# Binding a Helical Face on a Tail Fiber Assembly Protein

One arginine stands out at this site: it is the only charged residue among greasy and small polar neighbors. It belongs to a tail fiber assembly protein from *Salmonella enterica*, and the binder is a designed protein of 83 residues. Every structure and every verdict below is computed: a prediction model's view of the interface decides each one, with no laboratory assay behind it.

Target sequence: MSYHHGMPFDPQNTDVKETDQFGRKYATRYCTGTGQRDVFPSPIHATEAARIKAQEISVAVSQIVIVQTRLLTSPKDTELNKYLEDWRRYLLEMYDINPANAPQQVGLWPKKPTEV

Starting binder sequence: EEKITEEEGEKLFEKFWKGLEKYRKKGKNAKLSPKTSKKLEKIYKKLLKQAGLSEEEYNISPDWTAIEQIYNLLFVVNEVLSQ

Modelled complex:
């Protein structure tokens, strides 16, 4: 099997950008030899971790207020109450992150809630 | 026109966060005393005005628990800090 293993990454060979749960864009590389797209996630360093923490706290408190307001008209909606609890848990998890020691891989960060 | 500074807003956020921790320990259904609720409602309305948000859109429900009301306070302080 022959690959261009060790071939330098060419940032000009990217044509699709992927985004993670925090809106960070990844570079992708199209490999013409395999027809596959490679995704090159970068680690989250302390300065970016602090920015993400502040951003996600803002997102979480906004979503909590929105869902609380929706519950005023549907207070017994089980799925909506779970969604509220998920956002409250997410906020607590984000608040507890120390940016200096935050996980560098996006997949190790708290998972953003989804409704349903 | 009294506007809080960024430093004052950060201190308010931390104060309300400590209140959140206190009421989480008391129970999810605990309510604020009427006196405390009225005092916090005045602060909430002041911060809404500073953030440029409508009181009609962001009304406080009289049925909210202490935890629910504190989350609204955290939200509006954060909106002020995001200006």
């Amino acid at each position: 099997m022959s690959y261009h293993h060790g071939m330098p990454f060419d940032p000009q060979n990217t044509d699709v950008k992927e985004t993670d749960q925090f809106g960070r864009k990844y570079a992708t590389r199209y490999c013409t030899g395999t027809g596959q797209r490679d995704v090159f996630p970068s680690p989250i360093h302390a300065t970016e971790a602090a920015r993400i923490k502040a951003q996600e706290i803002s997102v979480a408190v906004s979503q909590i207020v929105i869902v609380q307001t929706r519950l005023l008209t549907s207070p017994k909606d089980t799925e909506l109450n779970k969604y509220l609890e998920d956002w409250r848990r997410y906020l607590l998890e984000m608040y507890d992150i120390n940016p200096a020691n935050a996980p560098q891989q996006v997949g190790l960060w708290p998972k953003k809630p989804t409704e349903v | 026109e009294e506007k809080i500074t960024e430093e004052e807003g950060e201190k308010l956020f931390e104060k309300f966060w400590k209140g959140l921790e206190k009421y989480r320990k008391k129970g999810k259904n605990a309510k604020l005393s009427p006196k405390t609720s009225k005092k916090l409602e005045k602060i909430y309305k002041k911060l809404l005005k500073q953030a440029g948000l409508s009181e009609e859109e962001y009304n406080i429900s009289p049925d909210w628990t202490a935890i629910e009301q504190i989350y609204n306070l955290l939200f509006v302080v954060n909106e002020v800090l995001s200006q």

That arginine is the target's R88. Around it, on the target's helices, lie I57, V61, I64, V65, L72, L91, L92 and Y95, with S58, S62 and Q68 adding polarity. In the starting model, the binder's first helix sets W17 against L91, L92 and Y95, and R24 against L92. Its loop places S61 and W64 against L72. On its third helix, E68 meets Q68, Y71 covers I64, R88 and L91, F75 fills in by V61, S62 and V65, and N78 hydrogen-bonds to S58.

Each round tests replacements on the reference, the best design so far. Try to answer before reading on.

## Round 1: S61T + Y71H + F75W

Does S61T + Y71H + F75W reduce how well the binder is predicted to hold the target?

Yes, the predicted hold is greatly reduced, and the reference stays as it is. In the reference, loop residue S61 touches the target's L72, while Y71 and F75 on helix 3 cover I64, R88, L91 and V61, S62, V65. With the replacements, the model no longer settles on a trustworthy placement, so the new contacts are unknown. Histidine is smaller and more polar than tyrosine, which may suit I64 and L91 poorly, but the three changes are not separated.

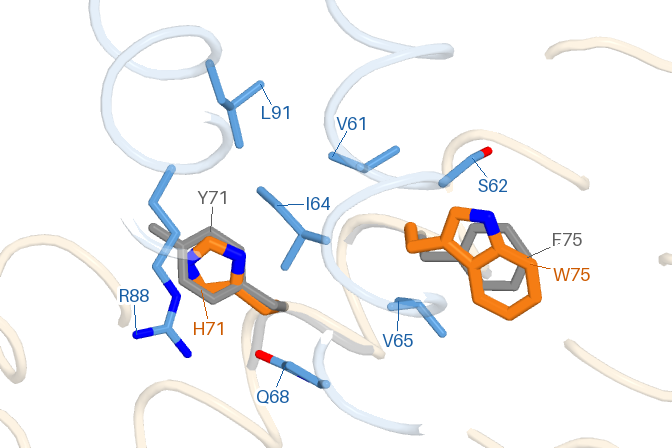
Binder replacements Y71H and F75W, laid onto the earlier design's pose near target residues V61, S62, I64, V65, Q68, R88 and L91, with old side chains gray, new ones orange and the target blue. The close-ups each come from a single predicted structure, whose polar contacts are dashed; the text follows the consensus of the predictions, so the two can differ.

## Round 2: F13I + E68W

Might F13I + E68W wreck binding, and is the worry justified?

Yes, binding is predicted to worsen by a wide margin, so neither replacement is kept. On helix 1, F13 only grazes the target's I57 and Y95. On helix 3, E68 lies against Q68 and also bonds to it through its backbone. No reliable pose comes back for the variant. Tryptophan is far bulkier than glutamate and carries no charge, so it may not fit beside Q68; the pairing leaves F13I's share open.

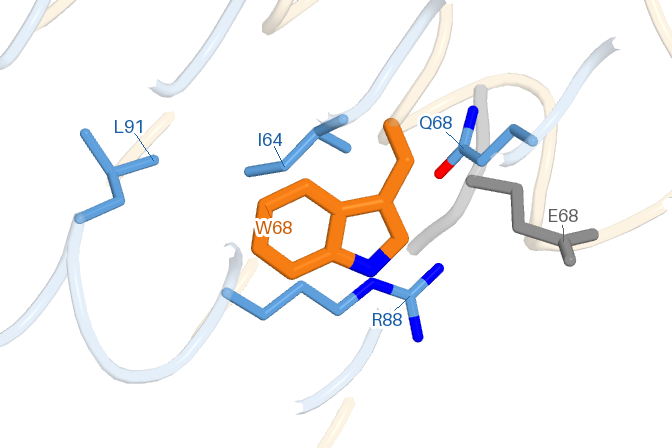
Binder replacement E68W, laid onto the earlier design's pose near target residues I64, Q68, R88 and L91.

## Round 3: R24T + N72H

Should R24T + N72H be considered a gain-of-binding variant?

No, it is predicted to lose binding, and heavily; the reference is unchanged. R24, on helix 1, lies along the target's L92, and N72, on helix 3, just brushes V65 and Q68. The variant's placement is too uncertain to read. Threonine is much shorter than arginine and may give up the contact with L92, yet such modest contacts do not really account for so large a drop.

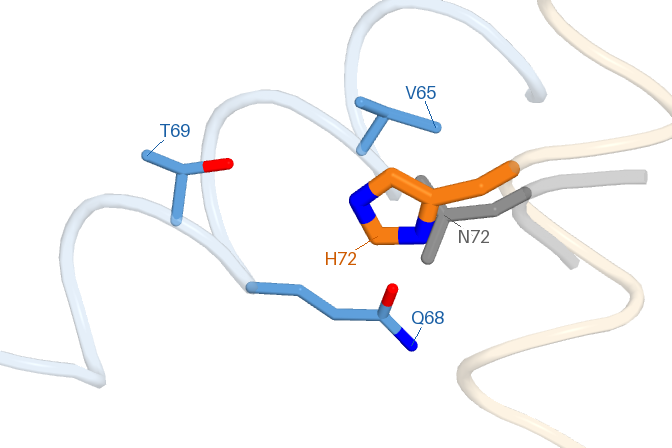
Binder replacement N72H near target residues V65, Q68 and T69.

## Round 4: F13R + E68R + N78L

Would F13R + E68R + N78L make the binder better?

Probably not; it looks much worse, and the reference stands. F13 skims I57 and Y95, E68 sits against Q68, and N78, further along helix 3, hydrogen-bonds to S58 while touching V61. The model cannot place the triple variant with confidence. One plausible cause is charge: R68 brings a positive group into the neighborhood of the target's own R88. The other two replacements could matter just as much.

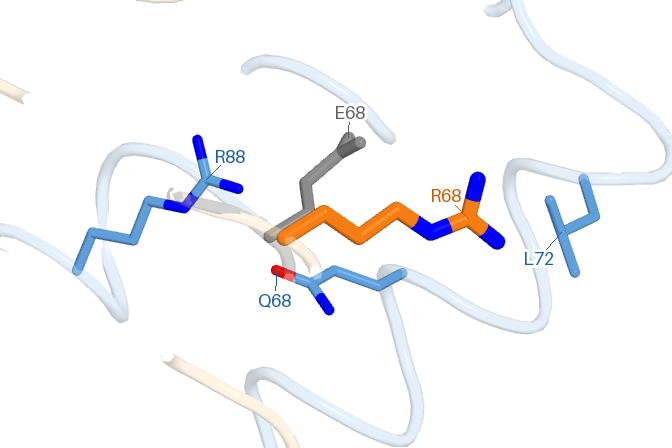
Binder replacement E68R, laid onto the earlier design's pose near target residues Q68, L72 and R88.

## Round 5: I43K + I70M

Is the I43K + I70M variant predicted to bind the target more strongly?

Yes, it appears to bind more strongly, a plain improvement, and K43 and M70 join the reference. Position 43 is on helix 2 and position 70 on helix 3, and neither has a steady contact with the target before or after the change. The interface contacts therefore don't explain the gain, nor do they show which replacement matters.

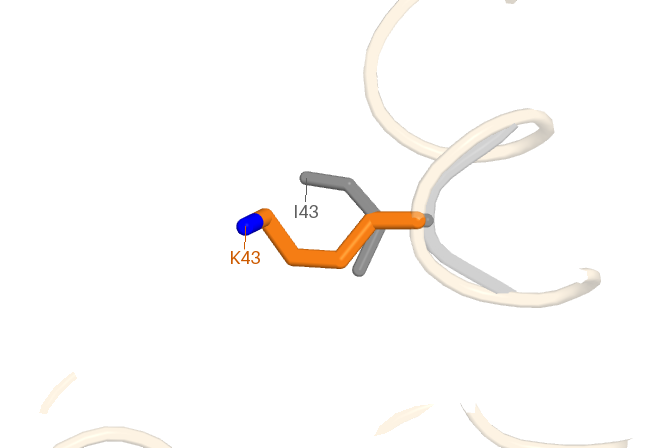
Binder replacement I43K, with no target residue close enough to be drawn.

## Round 6: S61G + E68Q

Suppose someone swaps in S61G + E68Q. Is that an upgrade for binding?

No, it is a predicted downgrade, and a large one; S61 and E68 remain. In the reference, S61 rests on the target's L72 and E68 on Q68. The variant yields no pose worth trusting. Glutamine nearly matches glutamate in size but lacks its negative charge, so that charge may be useful here. Glycine, which removes the side chain at 61, is an equally open suspect.

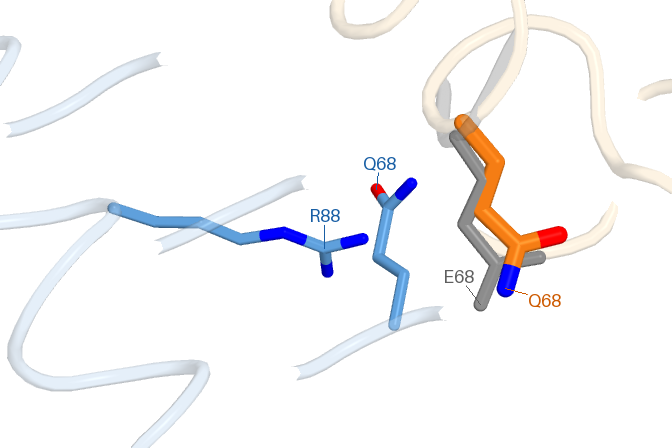
Binder replacement E68Q near target residues Q68 and R88.

## Round 7: W17Y + R24I + E68V

Does W17Y + R24I + E68V weaken the predicted grip on the target?

Yes, the grip is far weaker in prediction, and all three replacements are dropped. W17 is the broad contact of helix 1, covering the target's L91, L92 and Y95. R24 now merely grazes L92, and E68 still meets Q68. The new arrangement cannot be modelled confidently. Tyrosine offers a smaller aromatic surface than tryptophan, which may leave the L91 and L92 region less covered, though the blame cannot be divided.

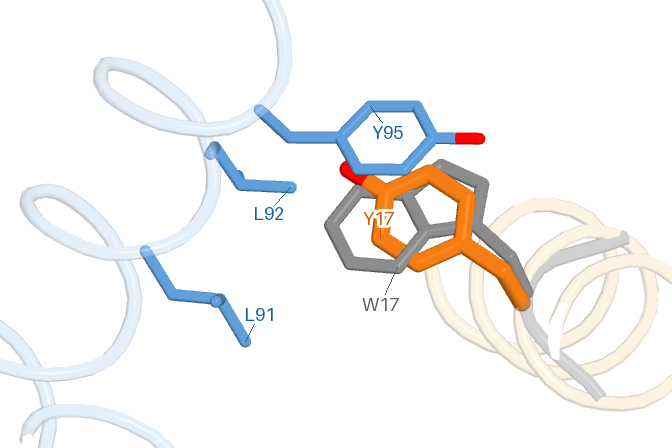
Binder replacement W17Y, laid onto the earlier design's pose near target residues L91, L92 and Y95.

## Round 8: S61N + N78Q

Is there reason to fear that S61N + N78Q ruins binding?

No, it seems to leave predicted binding about the same, so the reference keeps S61 and N78. N61 still touches the target's L72. Q78 stays against S58 and V61 but loses the hydrogen bond to S58. Meanwhile, the backbone of E68 gains a hydrogen bond to the target's Q68. That new bond may offset the lost one.

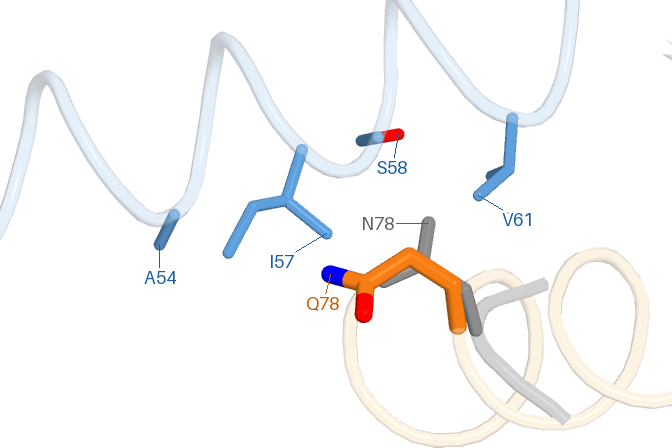
Binder replacement N78Q near target residues A54, I57, S58 and V61.

## Round 9: E14A + W17Y + E68W

Does E14A + W17Y + E68W count as a gain-of-binding variant?

No, it loses binding by a large predicted margin, and nothing carries forward. E14, on helix 1, has no steady target contact in the reference, whereas W17 covers L91, L92 and Y95, and E68 meets Q68. Again the variant's pose is unresolved. The shrunken aromatic at 17 may cost contact area, but W68 is there too, and this trio cannot tell them apart.

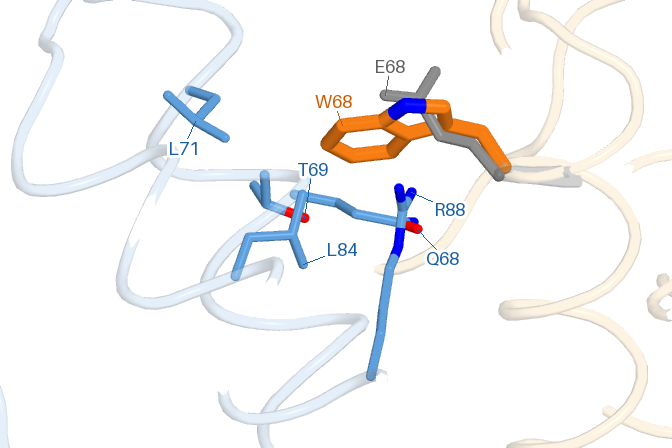
Binder replacement E68W, laid onto the earlier design's pose near target residues Q68, T69, L71, L84 and R88.

## Round 10: Y71F + F75P

Would Y71F + F75P improve the binder?

Probably not; it looks far worse, and the reference holds. Y71 touches the target's I64, R88 and L91, and F75 touches V61, S62 and V65. Afterward, no dependable placement emerges. Proline disrupts helices, and position 75 lies within helix 3, so it may disturb the segment that presents both residues. Y71F removes only a hydroxyl, but its own effect is not isolated.

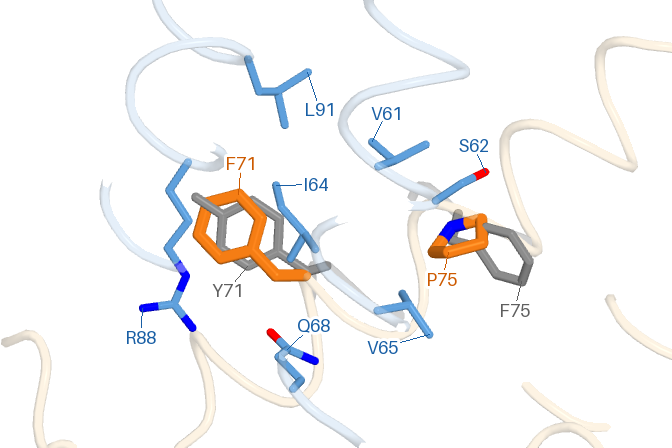
Binder replacements Y71F and F75P, laid onto the earlier design's pose near target residues V61, S62, I64, V65, Q68, R88 and L91.

## Round 11: F13L + E14Y

Is F13L + E14Y predicted to bind more strongly?

No, it appears to bind much more weakly, so F13 and E14 stay. In the current reference, F13 lies against the target's Y95, while E14 makes no steady contact. The model loses its confidence in where the variant sits. Leucine has no aromatic ring to offer Y95, which may hurt, though the bulky tyrosine next door could be responsible instead.

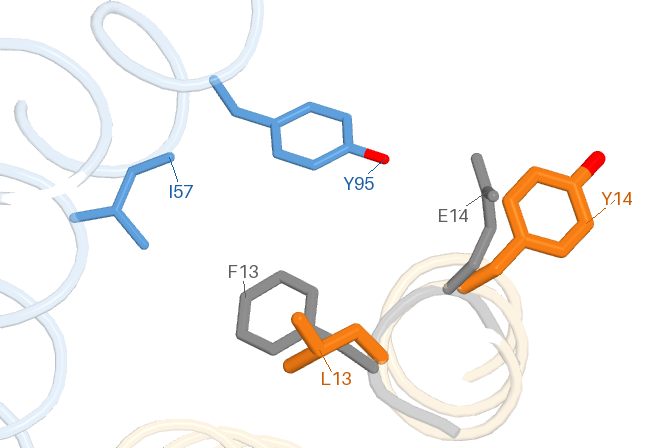
Binder replacements F13L and E14Y, laid onto the earlier design's pose near target residues I57 and Y95.

## Round 12: S61G + Y71R

Picture S61G + Y71R in the binder. Is that an upgrade?

No, a steep downgrade in prediction, and the reference is untouched. S61 gives up its side chain, and with it the means to touch L72 as before. Y71, which meets I64, R88 and L91, becomes arginine. The resulting pose is not reliable. Placing a positive charge where the binder meets the target's R88 may cause repulsion, although S61G may contribute.

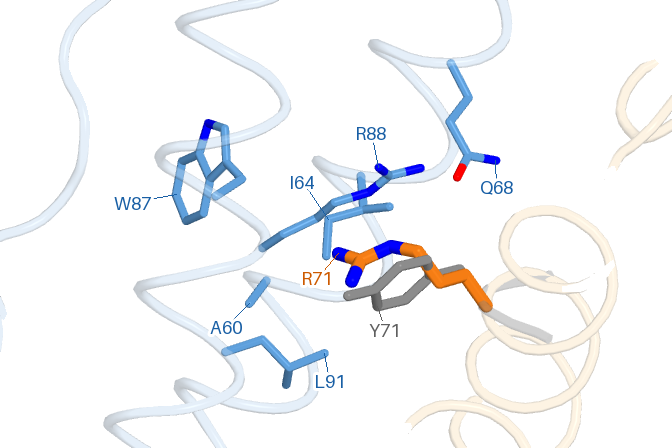
Binder replacement Y71R, laid onto the earlier design's pose near target residues A60, I64, Q68, W87, R88 and L91.

## Round 13: N59V + S82N

Does N59V + S82N loosen the predicted hold on the target?

No, the hold becomes firmer in prediction, a plain gain, and V59 and N82 enter the reference. Loop position 59 has no steady target contact either way. At the far end of helix 3, S82 only skims the target's S58, while N82 hydrogen-bonds to it. Asparagine's longer polar side chain may explain the gain, but N59V is not ruled out.

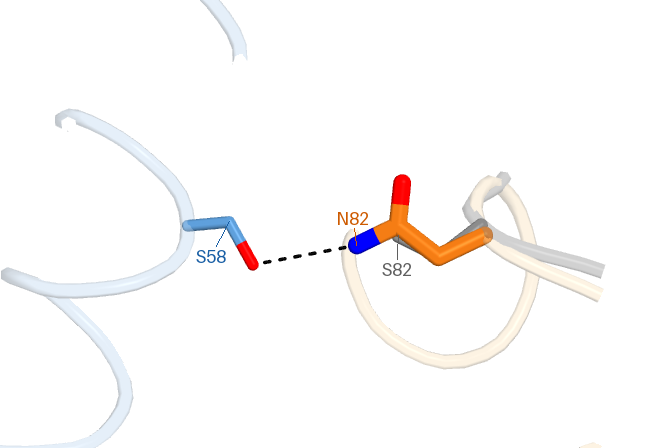
Binder replacement S82N near target residue S58.

## Round 14: Y71R + F75M

Could Y71R + F75M spoil binding?

Yes, binding is predicted to worsen greatly, and Y71 and F75 are retained. These neighbors on helix 3 cover I64, R88 and L91, and V61, S62 and V65. The variant has no pose firm enough to interpret. As before, R71 would set like charge against the target's R88, a likely problem; methionine also removes an aromatic ring at 75, and the two effects stay entangled.

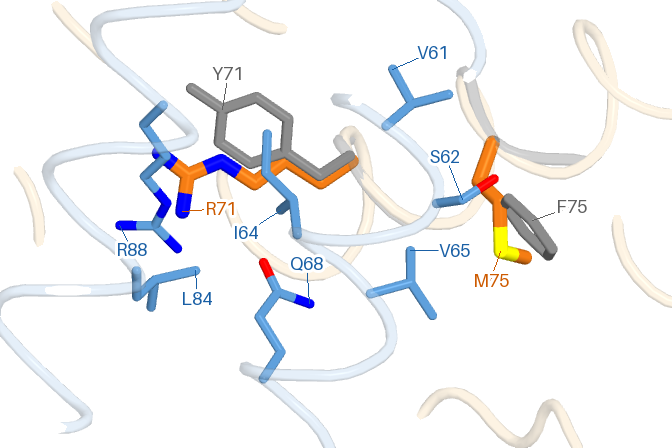
Binder replacements Y71R and F75M, laid onto the earlier design's pose near target residues V61, S62, I64, V65, Q68, L84 and R88.

## Round 15: W64F + E68D + N72E

Should W64F + E68D + N72E be classed as gaining binding?

Yes, it gains binding in prediction, a plain step up, and all three replacements are adopted. F64 keeps the loop's contact with the target's Q68 and L72. D68 keeps its contact and backbone hydrogen bond with Q68, and adds a salt bridge to R88. E72, replacing an asparagine that barely reached V65 and Q68, now rests on V65 and hydrogen-bonds to Q68. The added polar and charged contacts may drive the gain, though no single replacement earns the credit.

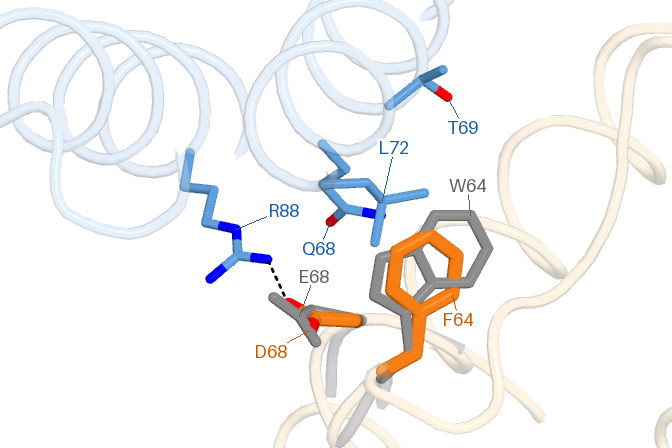
Binder replacements W64F and E68D near target residues Q68, T69, L72 and R88.

## Round 16: F13Y + F64Y

Would F13Y + F64Y make a better binder?

Probably not; it looks far worse, and both phenylalanines stay. F13 touches the target's I57 and Y95, but Y13 only grazes I57. F64 touches Q68 and L72, but Y64 keeps only L72. The whole pose shifts: E14 loses a hydrogen bond to Y95, and N78 loses its contacts with S58 and V61. The extra hydroxyls may be poorly accommodated, but which one matters is unclear.

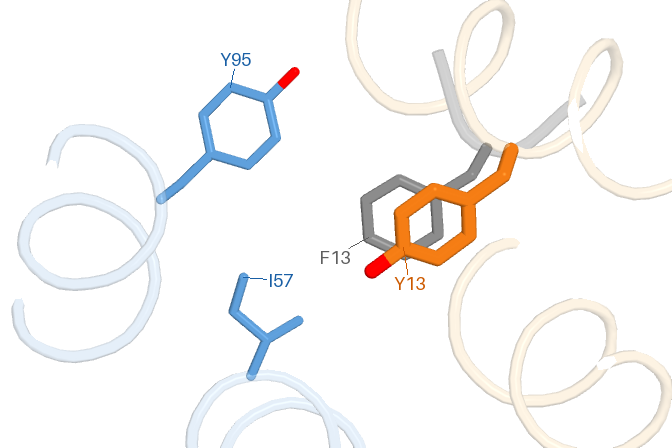
Binder replacement F13Y near target residues I57 and Y95.

## Round 17: S61A + D63F

Is the S61A + D63F variant predicted to bind more tightly?

No, it appears to bind much more weakly, and the reference is kept. Both positions are in the loop: S61 touches the target's L72, and D63 just reaches it. No confident placement is found for the variant. Phenylalanine swaps a small charged side chain for a large greasy one, which may upset the loop, but the lost serine hydroxyl is a second candidate.

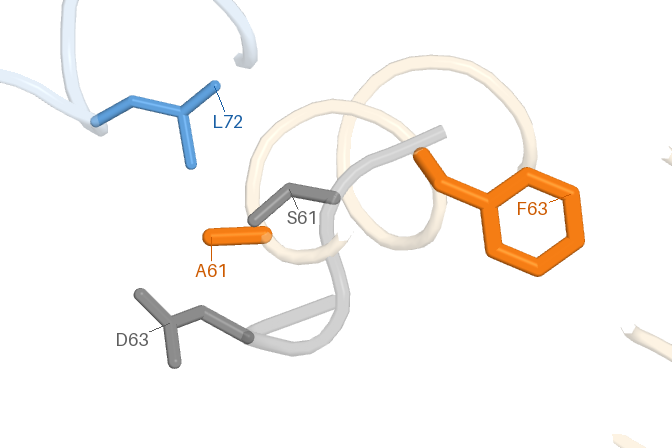
Binder replacements S61A and D63F, laid onto the earlier design's pose near target residue L72.

## What this target wants from a binder

The overall best is the design from round 15. It carries I43K, I70M, N59V, S82N, W64F, E68D and N72E, and is predicted to be far better than the start.

Final binder sequence: EEKITEEEGEKLFEKFWKGLEKYRKKGKNAKLSPKTSKKLEKKYKKLLKQAGLSEEEYVISPDFTAIDQMYELLFVVNEVLNQ

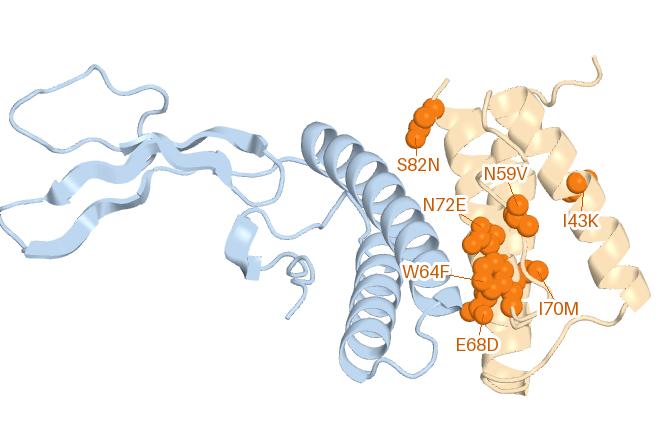
The whole final complex, with the target pale blue, the binder pale orange and the side chains that differ from the start as orange spheres.

The predictions favor large aromatics over the greasy parts of the site: F13 by I57 and Y95, W17 by L91, L92 and Y95, Y71 by I64, R88 and L91, and F75 by V61, S62 and V65. Every replacement tried at these four positions sits in a losing combination, so keeping them is the safer choice, even though none was tested alone. At 64, phenylalanine belongs to a gain and tyrosine to a loss.

Beside R88 and Q68, the predictions favor negative charge. Aspartate at 68 and glutamate at 72 arrive together in a gain, while tryptophan, arginine, glutamine and valine at 68 appear only in losses. Arginine at 71, facing R88, is best avoided.

Near S58, asparagine suits position 82. At 78, asparagine and glutamine look interchangeable in the one combination that tests glutamine, while leucine appears only in a loss. In the loop, S61 tolerates asparagine, but threonine, glycine and alanine all fall in losing sets. Proline within helix 3 is a poor bet. Finally, the gain from I43K + I70M is a reminder that residues away from the interface can matter for reasons the contacts don't reveal.